Biochemist: Which surface does this 93-residue minibinder cover on Leptospira 4a-hydroxytetrahydrobiopterin dehydratase?

The target sequence is MGNSPVPHSVEQIRKELPPTWKITTVDAVSKIVRVYKLSQYLDGIKVITVLANLANDMDHHPEILLSYSSVRVEVYTHSLKGLSSFDLQFALSAENLLSDL

The starting binder is QTLRVELAPGIFVRVSAEGAHLEDERGRPLVIKGDHSAHFNLLVLTYKYLLRARATGDPAKIAKNRRYFERAVAHLRRIVQRAAAEGEISPEQ

Predicted structure:
């Protein structure tokens, strides 16, 4: 299997994207987004640590925003200005690893 | 280290920290139609995390990461079973 991202249409992503993730499109660039609600602000650091380690293991890095009651994760494939198999893998992996939150 | 899991009759995944692939009972490679790299890579990732957890000796970490791995297996199993039913799995050329 190659390491290059395989372009994925929004329709392909929607078929397998976990329902907790949403697709957003701004200026014709589609991204996927997950918002983790926090009961304690510092639980956000635990979430971010998991996501950051995942990003490094995949060499695919989302934008992550920590707020007082949430962590927002946004990922897409910059070289494609859209979505790919790497974005789907990130979402599936994040839901698997953070399933206990 | 490798692990081999039967996903459908006669169809196995062999997984290591370096990758995963489908094979038949005799170890001959199989291919699946379509791009399923996200699910194979999830399996590899969770296997790596399970191996790391085992190295710590911490039973709670091992149990947690085994559950993550088992979920990844379940996802791939559903994909493989559907593909097998539709004739979408074949020997590698």
């Amino acid at each position: 299997m190659g390491n290059s991202p395989v372009p994925h249409s929004v329709e392909q992503i929607r078929k397998e994207l976990p329902p907790t993730w949403k697709i957003t499109t701004v200026d014709a660039v589609s991204k996927i987004v997950r918002v983790y609600k926090l009961s304690q602000y510092l639980d956000g650091i635990k979430v971010i640590t998991v996501l950051a380690n995942l990003a490094n293991d995949m060499d695919h890095h989302p934008e992550i925003l920590l707020s007082y009651s949430s962590v927002r994760v946004e990922v897409y494939t910059h070289s494609l200005k859209g979505l790919s198999s790497f974005d789907l893998q990130f979402a599936l992996s994040a839901e698997n690893l953070l399933s206990d939150l | 280290q490798t692990l081999r899991v039967e996903l459908a009759p006669g169809i196995f995944v062999r997984v290591s920290a370096e990758g995963a692939h489908l094979e038949d009972e005799r170890g001959r490679p199989l291919v699946i139609k379509g791009d399923h790299s996200a699910h194979f890579n999830l399996l590899v990732l969770t296997y790596k995390y399970l191996l790391r957890a085992r190295a710590t000796g911490d039973p709670a970490k091992i149990a947690k990461n085994r559950r993550y791995f088992e979920r990844a297996v379940a996802h791939l199993r559903r994909i493989v079973q559907r593909a097998a039913a539709e004739g979408e799995i074949s020997p590698e050329q």

Structural biologist: A mostly helical patch, where the target's L88, L92 and L97 mix with polar Q89, S93 and N96 and acidic E16, D57 and D100. The binder meets it with two helices and a loop. Every structure and binding outcome here is computed, not measured.

Biochemist: Does binding rise after the binder substitutions S37R and N41T?

Structural biologist: No, predicted binding falls sharply. In the binder's first helix, S37 grazes target S85 and N41 hydrogen-bonds to target Q89. The mutant cannot be placed reliably, so neither substitution can be singled out.

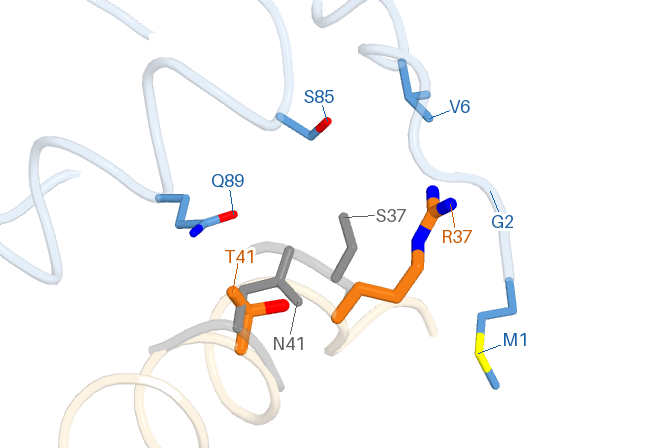
N41T and S37R near target S85 and Q89, with old side chains gray, new ones orange and target residues blue. These views use one predicted model apiece and draw its polar contacts as dashes; the discussion ignores those that don't recur across predictions.

Biochemist: Do F40K and L45E compromise recognition of the target?

Structural biologist: Yes, modelled recognition suffers. On the first helix, F40 makes no lasting contact, while L45 brushes target L54, D57 and S93. No dependable complex emerges, but glutamate might be repelled by D57.

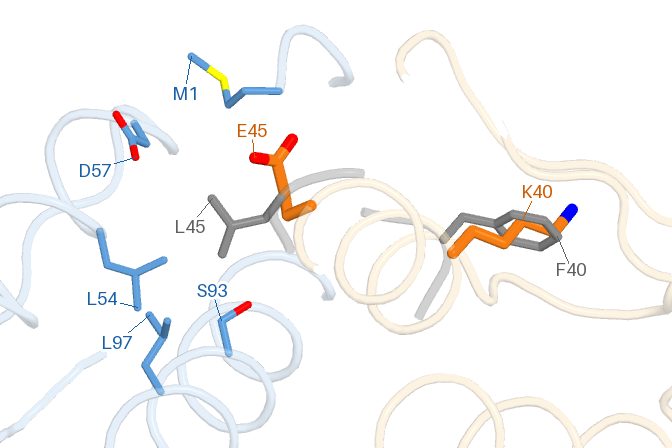
L45E and F40K with target L54, D57 and S93.

Biochemist: Do F40L and L45A cost us anything in binding?

Structural biologist: Yes, predicted binding drops, and the docking is uncertain. Neither adds charge, so perhaps losing bulk matters, at the interface or within the binder.

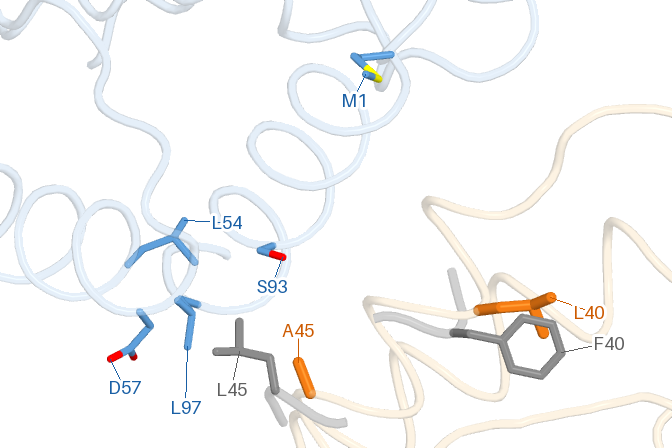
L45A and F40L with target L54, D57 and S93.

Biochemist: Would I regret ordering N41T with Y68H?

Structural biologist: Not really; expected binding is about the same. Binder T41 packs against target M1 and Q89 but loses the Q89 hydrogen bond. On the second helix, H68 keeps tyrosine's packing against target N96 and L97 and its backbone bond to N96, trading a hydrogen bond to L97's backbone for one to D100. Packing against target V6 and L92 thins elsewhere. Neither substitution is kept.

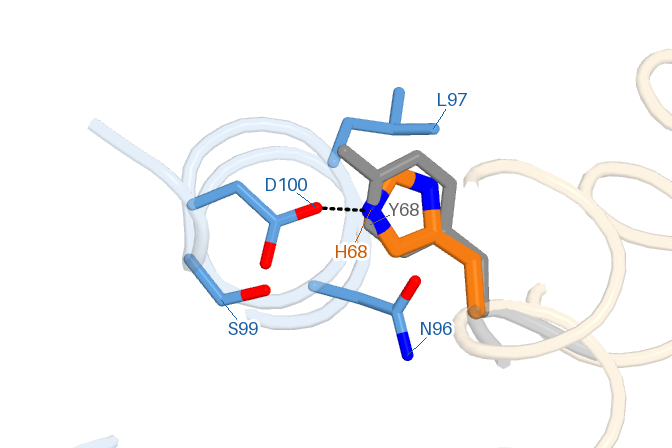
Y68H beside target N96, L97 and D100.

Biochemist: If Y49I were built, would it beat the current lead?

Structural biologist: Probably not; it is predicted to fall short. Y49, on the first helix, hydrogen-bonds to target D57 and lies against D57 and L97. The mutant's position is unresolved, but isoleucine lacks both the hydroxyl and the ring's reach, which may explain the loss.

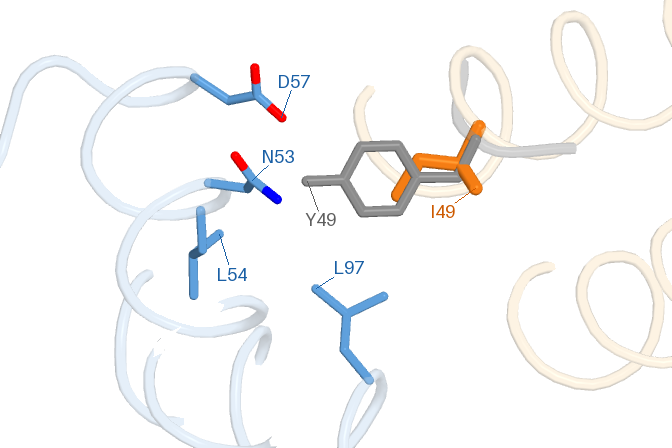
Y49I beside target D57 and L97.

Biochemist: Does binding go up with L42V and L45K?

Structural biologist: No, computed binding falls steeply, with no trustworthy arrangement. L42, on the first helix, rests against target L92, S93 and N96. Valine may be too short there, or lysine may suit position 45 poorly.

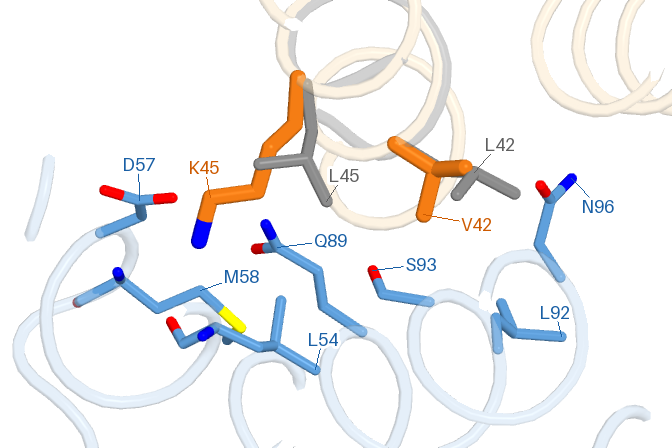
L42V and L45K overlaid on the earlier design's pose, near target L54, D57, L92 and N96.

Biochemist: Do L45H and R67K compromise recognition?

Structural biologist: Yes, it is predicted to weaken. R67, on the second helix, forms a salt bridge with target D100. Lysine keeps the charge with less reach, while histidine makes position 45 more polar. Without a reliable complex, either could be responsible.

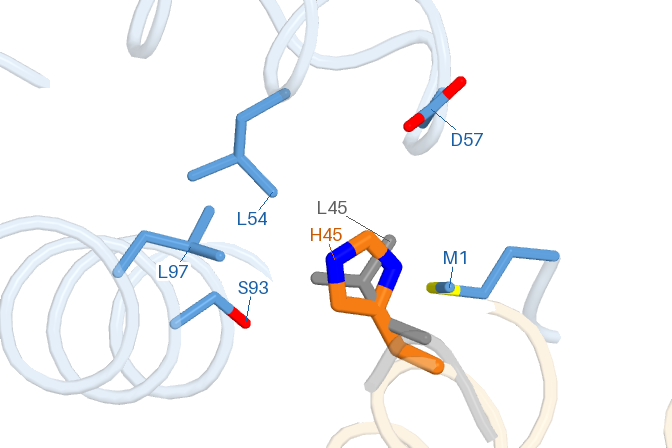
L45H near target L54, D57 and S93.

Biochemist: Is there a binding cost to F40L with A72L?

Structural biologist: Yes, a large predicted one. A72, on the second helix, only skims target N96. Leucine might crowd that spot, but the mutant's placement is uncertain and F40L could contribute.

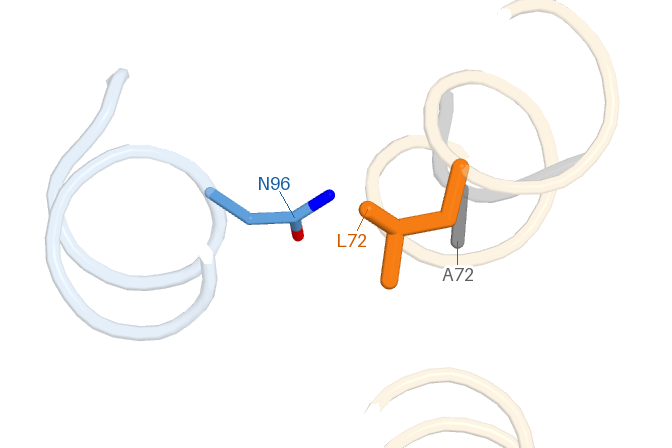
A72L overlaid on the earlier design's pose, beside target N96.

Biochemist: Are L42Y and Y49F a pair I'd regret ordering?

Structural biologist: Probably; modelled binding gets much worse, with no settled docking. Phenylalanine lacks the hydroxyl that binder Y49 offers target D57, and tyrosine may be too large at position 42. Their effects can't be separated.

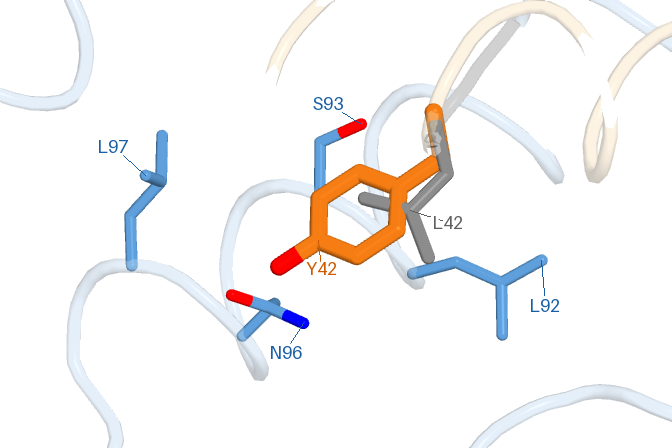
L42Y overlaid on the earlier design's pose, near target L92, S93 and N96.

Biochemist: Would L45V alone outdo the current lead?

Structural biologist: Probably not; predicted binding is weaker, and the complex is poorly defined. Binder L45's faint contacts hardly explain that. Since valine is also hydrophobic, leucine's length or its greater preference for helices may matter.

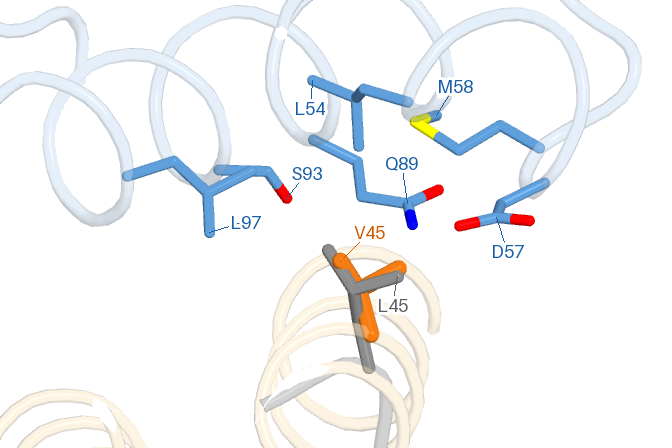
L45V near target L54, D57 and S93.

Biochemist: Does binding rise after Y68H and H75Q?

Structural biologist: Yes, it rises in the prediction, and this mutant becomes the current lead. Binder H68 retains the backbone hydrogen bond to target N96 and the packing against N96 and L97, but loses tyrosine's bond to the L97 backbone. Position 75, also on the second helix, has no lasting contact before or after. The contacts don't explain the gain, and neither substitution earns sole credit.

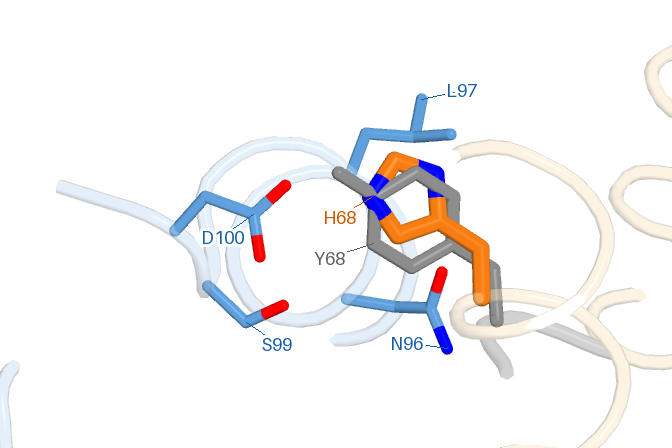
Y68H beside target N96, L97 and D100.

Biochemist: Does H39Y compromise recognition?

Structural biologist: No, predicted recognition improves. In the current lead, first-helix H39 only packs against target L92, although it bonds to target E16 in the starting model. Tyrosine keeps the packing and hydrogen-bonds to E16, perhaps reaching the carboxylate more easily. Y39 is carried forward.

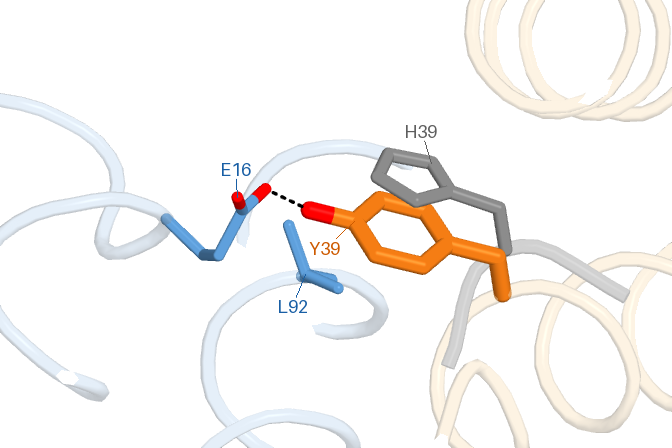
H39Y beside target E16 and L92.

Biochemist: Do L42E and Y49R cost us any binding?

Structural biologist: No, computed binding holds. Binder E42 gives up packing on target L92 and N96 but hydrogen-bonds to S93 and N96, while binder R49 forms a salt bridge with target D57 and still touches L97. Elsewhere, binder L45 and R71 gain contacts as N41 and H68 lose some. The exchanges may cancel, and the lead stays.

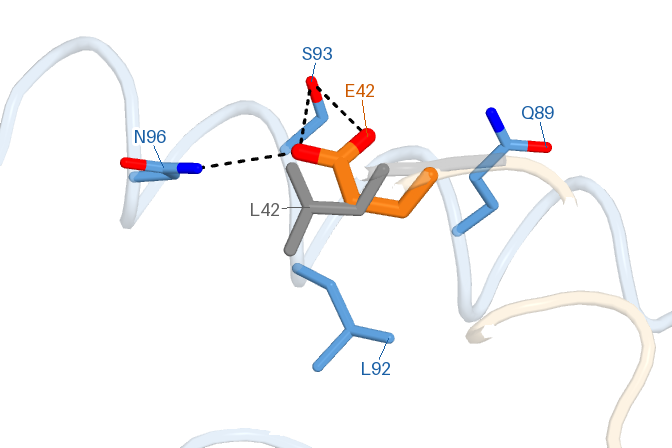
L42E near target L92, S93 and N96.

Biochemist: Would I regret ordering N41S?

Structural biologist: Probably; binding is expected to worsen. Serine still touches target Q89 but seems too short to keep asparagine's hydrogen bond. The binder's loop residue D35 also leaves target V6, so that bond may not be the whole story.

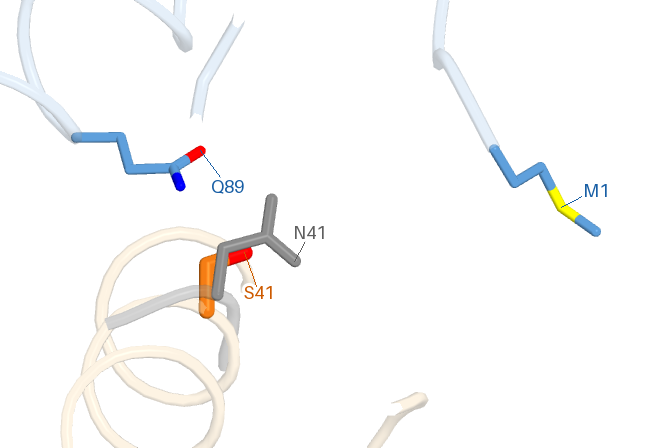
N41S beside target M1 and Q89.

Biochemist: Assuming Y39W with R52H were built, would it beat the current lead?

Structural biologist: Probably not; it falls short in the model. Binder W39 still bonds to target E16 and packs against L92. Further along the first helix, H52 loses arginine's salt bridge to target D57. That looks the likelier cause, though it isn't isolated.

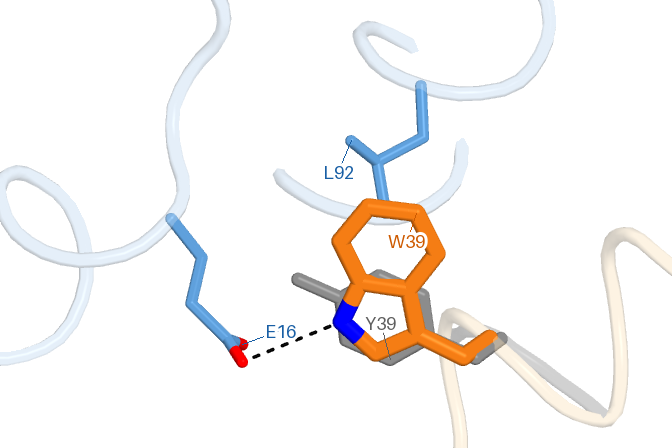
Y39W beside target E16 and L92.

Biochemist: Does binding increase with Y39I and T46N?

Structural biologist: No, predicted binding drops a long way, leaving no credible pose. Isoleucine cannot make tyrosine's hydrogen bond to target E16. First-helix T46 only brushes target N96, but replacing it may also matter.

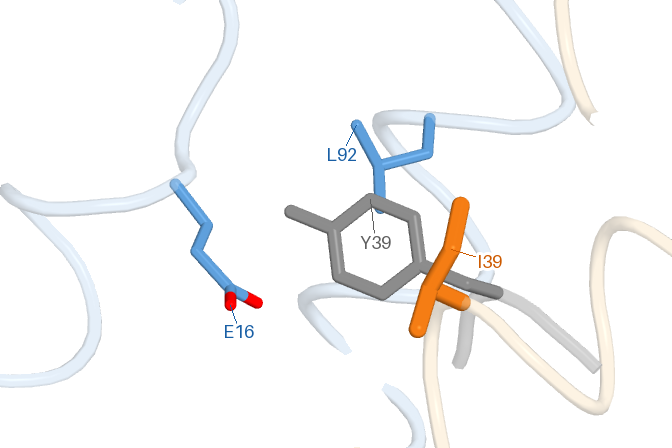
Y39I beside target E16 and L92.

Biochemist: Does K61R compromise recognition?

Structural biologist: No, modelled recognition is essentially unaffected. This second-helix position keeps its charge and has no persistent target contact with either side chain. The lead is unchanged.

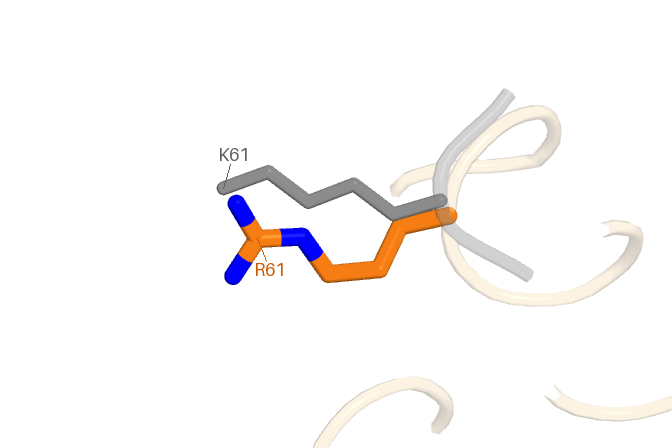
K61R, with no target residue close enough to draw.

Biochemist: Does L42H together with K61R cost us anything?

Structural biologist: No, it gains predicted binding, and both are kept. Binder H42 loses leucine's contact with target L92, but both packs against and hydrogen-bonds to S93 and N96. Binder L45 picks up target M1 and binder R71 picks up target N96, while binder N41 loses its hydrogen bond to target Q89. R61 still makes no steady contact and is neutral alone, so histidine probably supplies the gain by matching its polar neighbours.

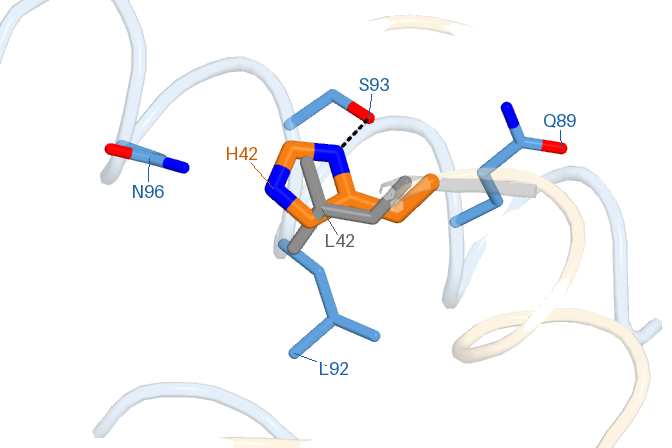
L42H near target L92, S93 and N96.

Biochemist: Would I regret ordering T46K with Y49A?

Structural biologist: Probably; computed binding is far worse. Binder K46, like threonine, hardly reaches the target, and A49 loses tyrosine's contacts with target D57 and L97. The binder appears to shift, gaining bonds around target Q12 and E16 while its N41 and L45 lose packing and its Y39 bonds to E16's backbone instead. Losing the ring is a plausible cause, though lysine may contribute.

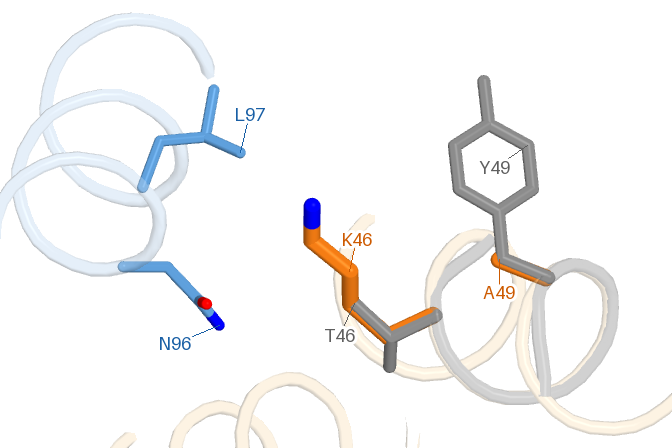
Y49A and T46K near target N96 and L97, with the old binder overlaid on the new pose.

Biochemist: Which design is best overall?

Structural biologist: The one carrying H39Y, L42H, K61R, Y68H and H75Q. It is predicted to bind far better than the start, with a confidently modelled interface.

Its sequence is QTLRVELAPGIFVRVSAEGAHLEDERGRPLVIKGDHSAYFNHLVLTYKYLLRARATGDPARIAKNRRHFERAVAQLRRIVQRAAAEGEISPEQ

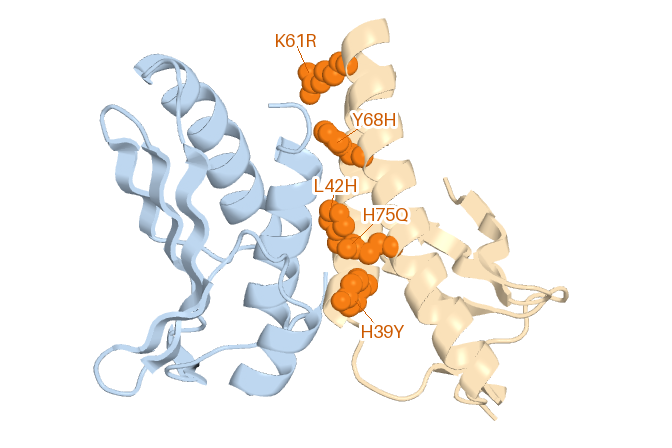
The final complex, with the target pale blue, the binder pale orange and side chains that differ from the start as orange spheres.

Biochemist: So what does this target want from a binder?

Structural biologist: The predictions favor side chains that pack and hydrogen-bond at once. On the binder's first helix, that means tyrosine at 39 for target E16 and L92, histidine at 42 for target S93 and N96, and tyrosine at 49 for target D57 and L97. Arginine at 49 is tolerated alongside glutamate at 42. Binder A38 fits against target L88 and Q89, asparagine is preferred to serine at 41, and leucine at 45 meets target M1 and L54. On the second helix, H68 and R71 engage target N96 and D100, while the binder's R52 and R67 pair with target D57 and D100.

The predictions argue against isoleucine at 49 and against replacing L45, however light its contacts first look. More tentatively, because the evidence comes from paired substitutions, they disfavor alanine or phenylalanine at 49, isoleucine at 39, valine or tyrosine at 42, extra bulk at 72, and giving up the salt bridge at 52.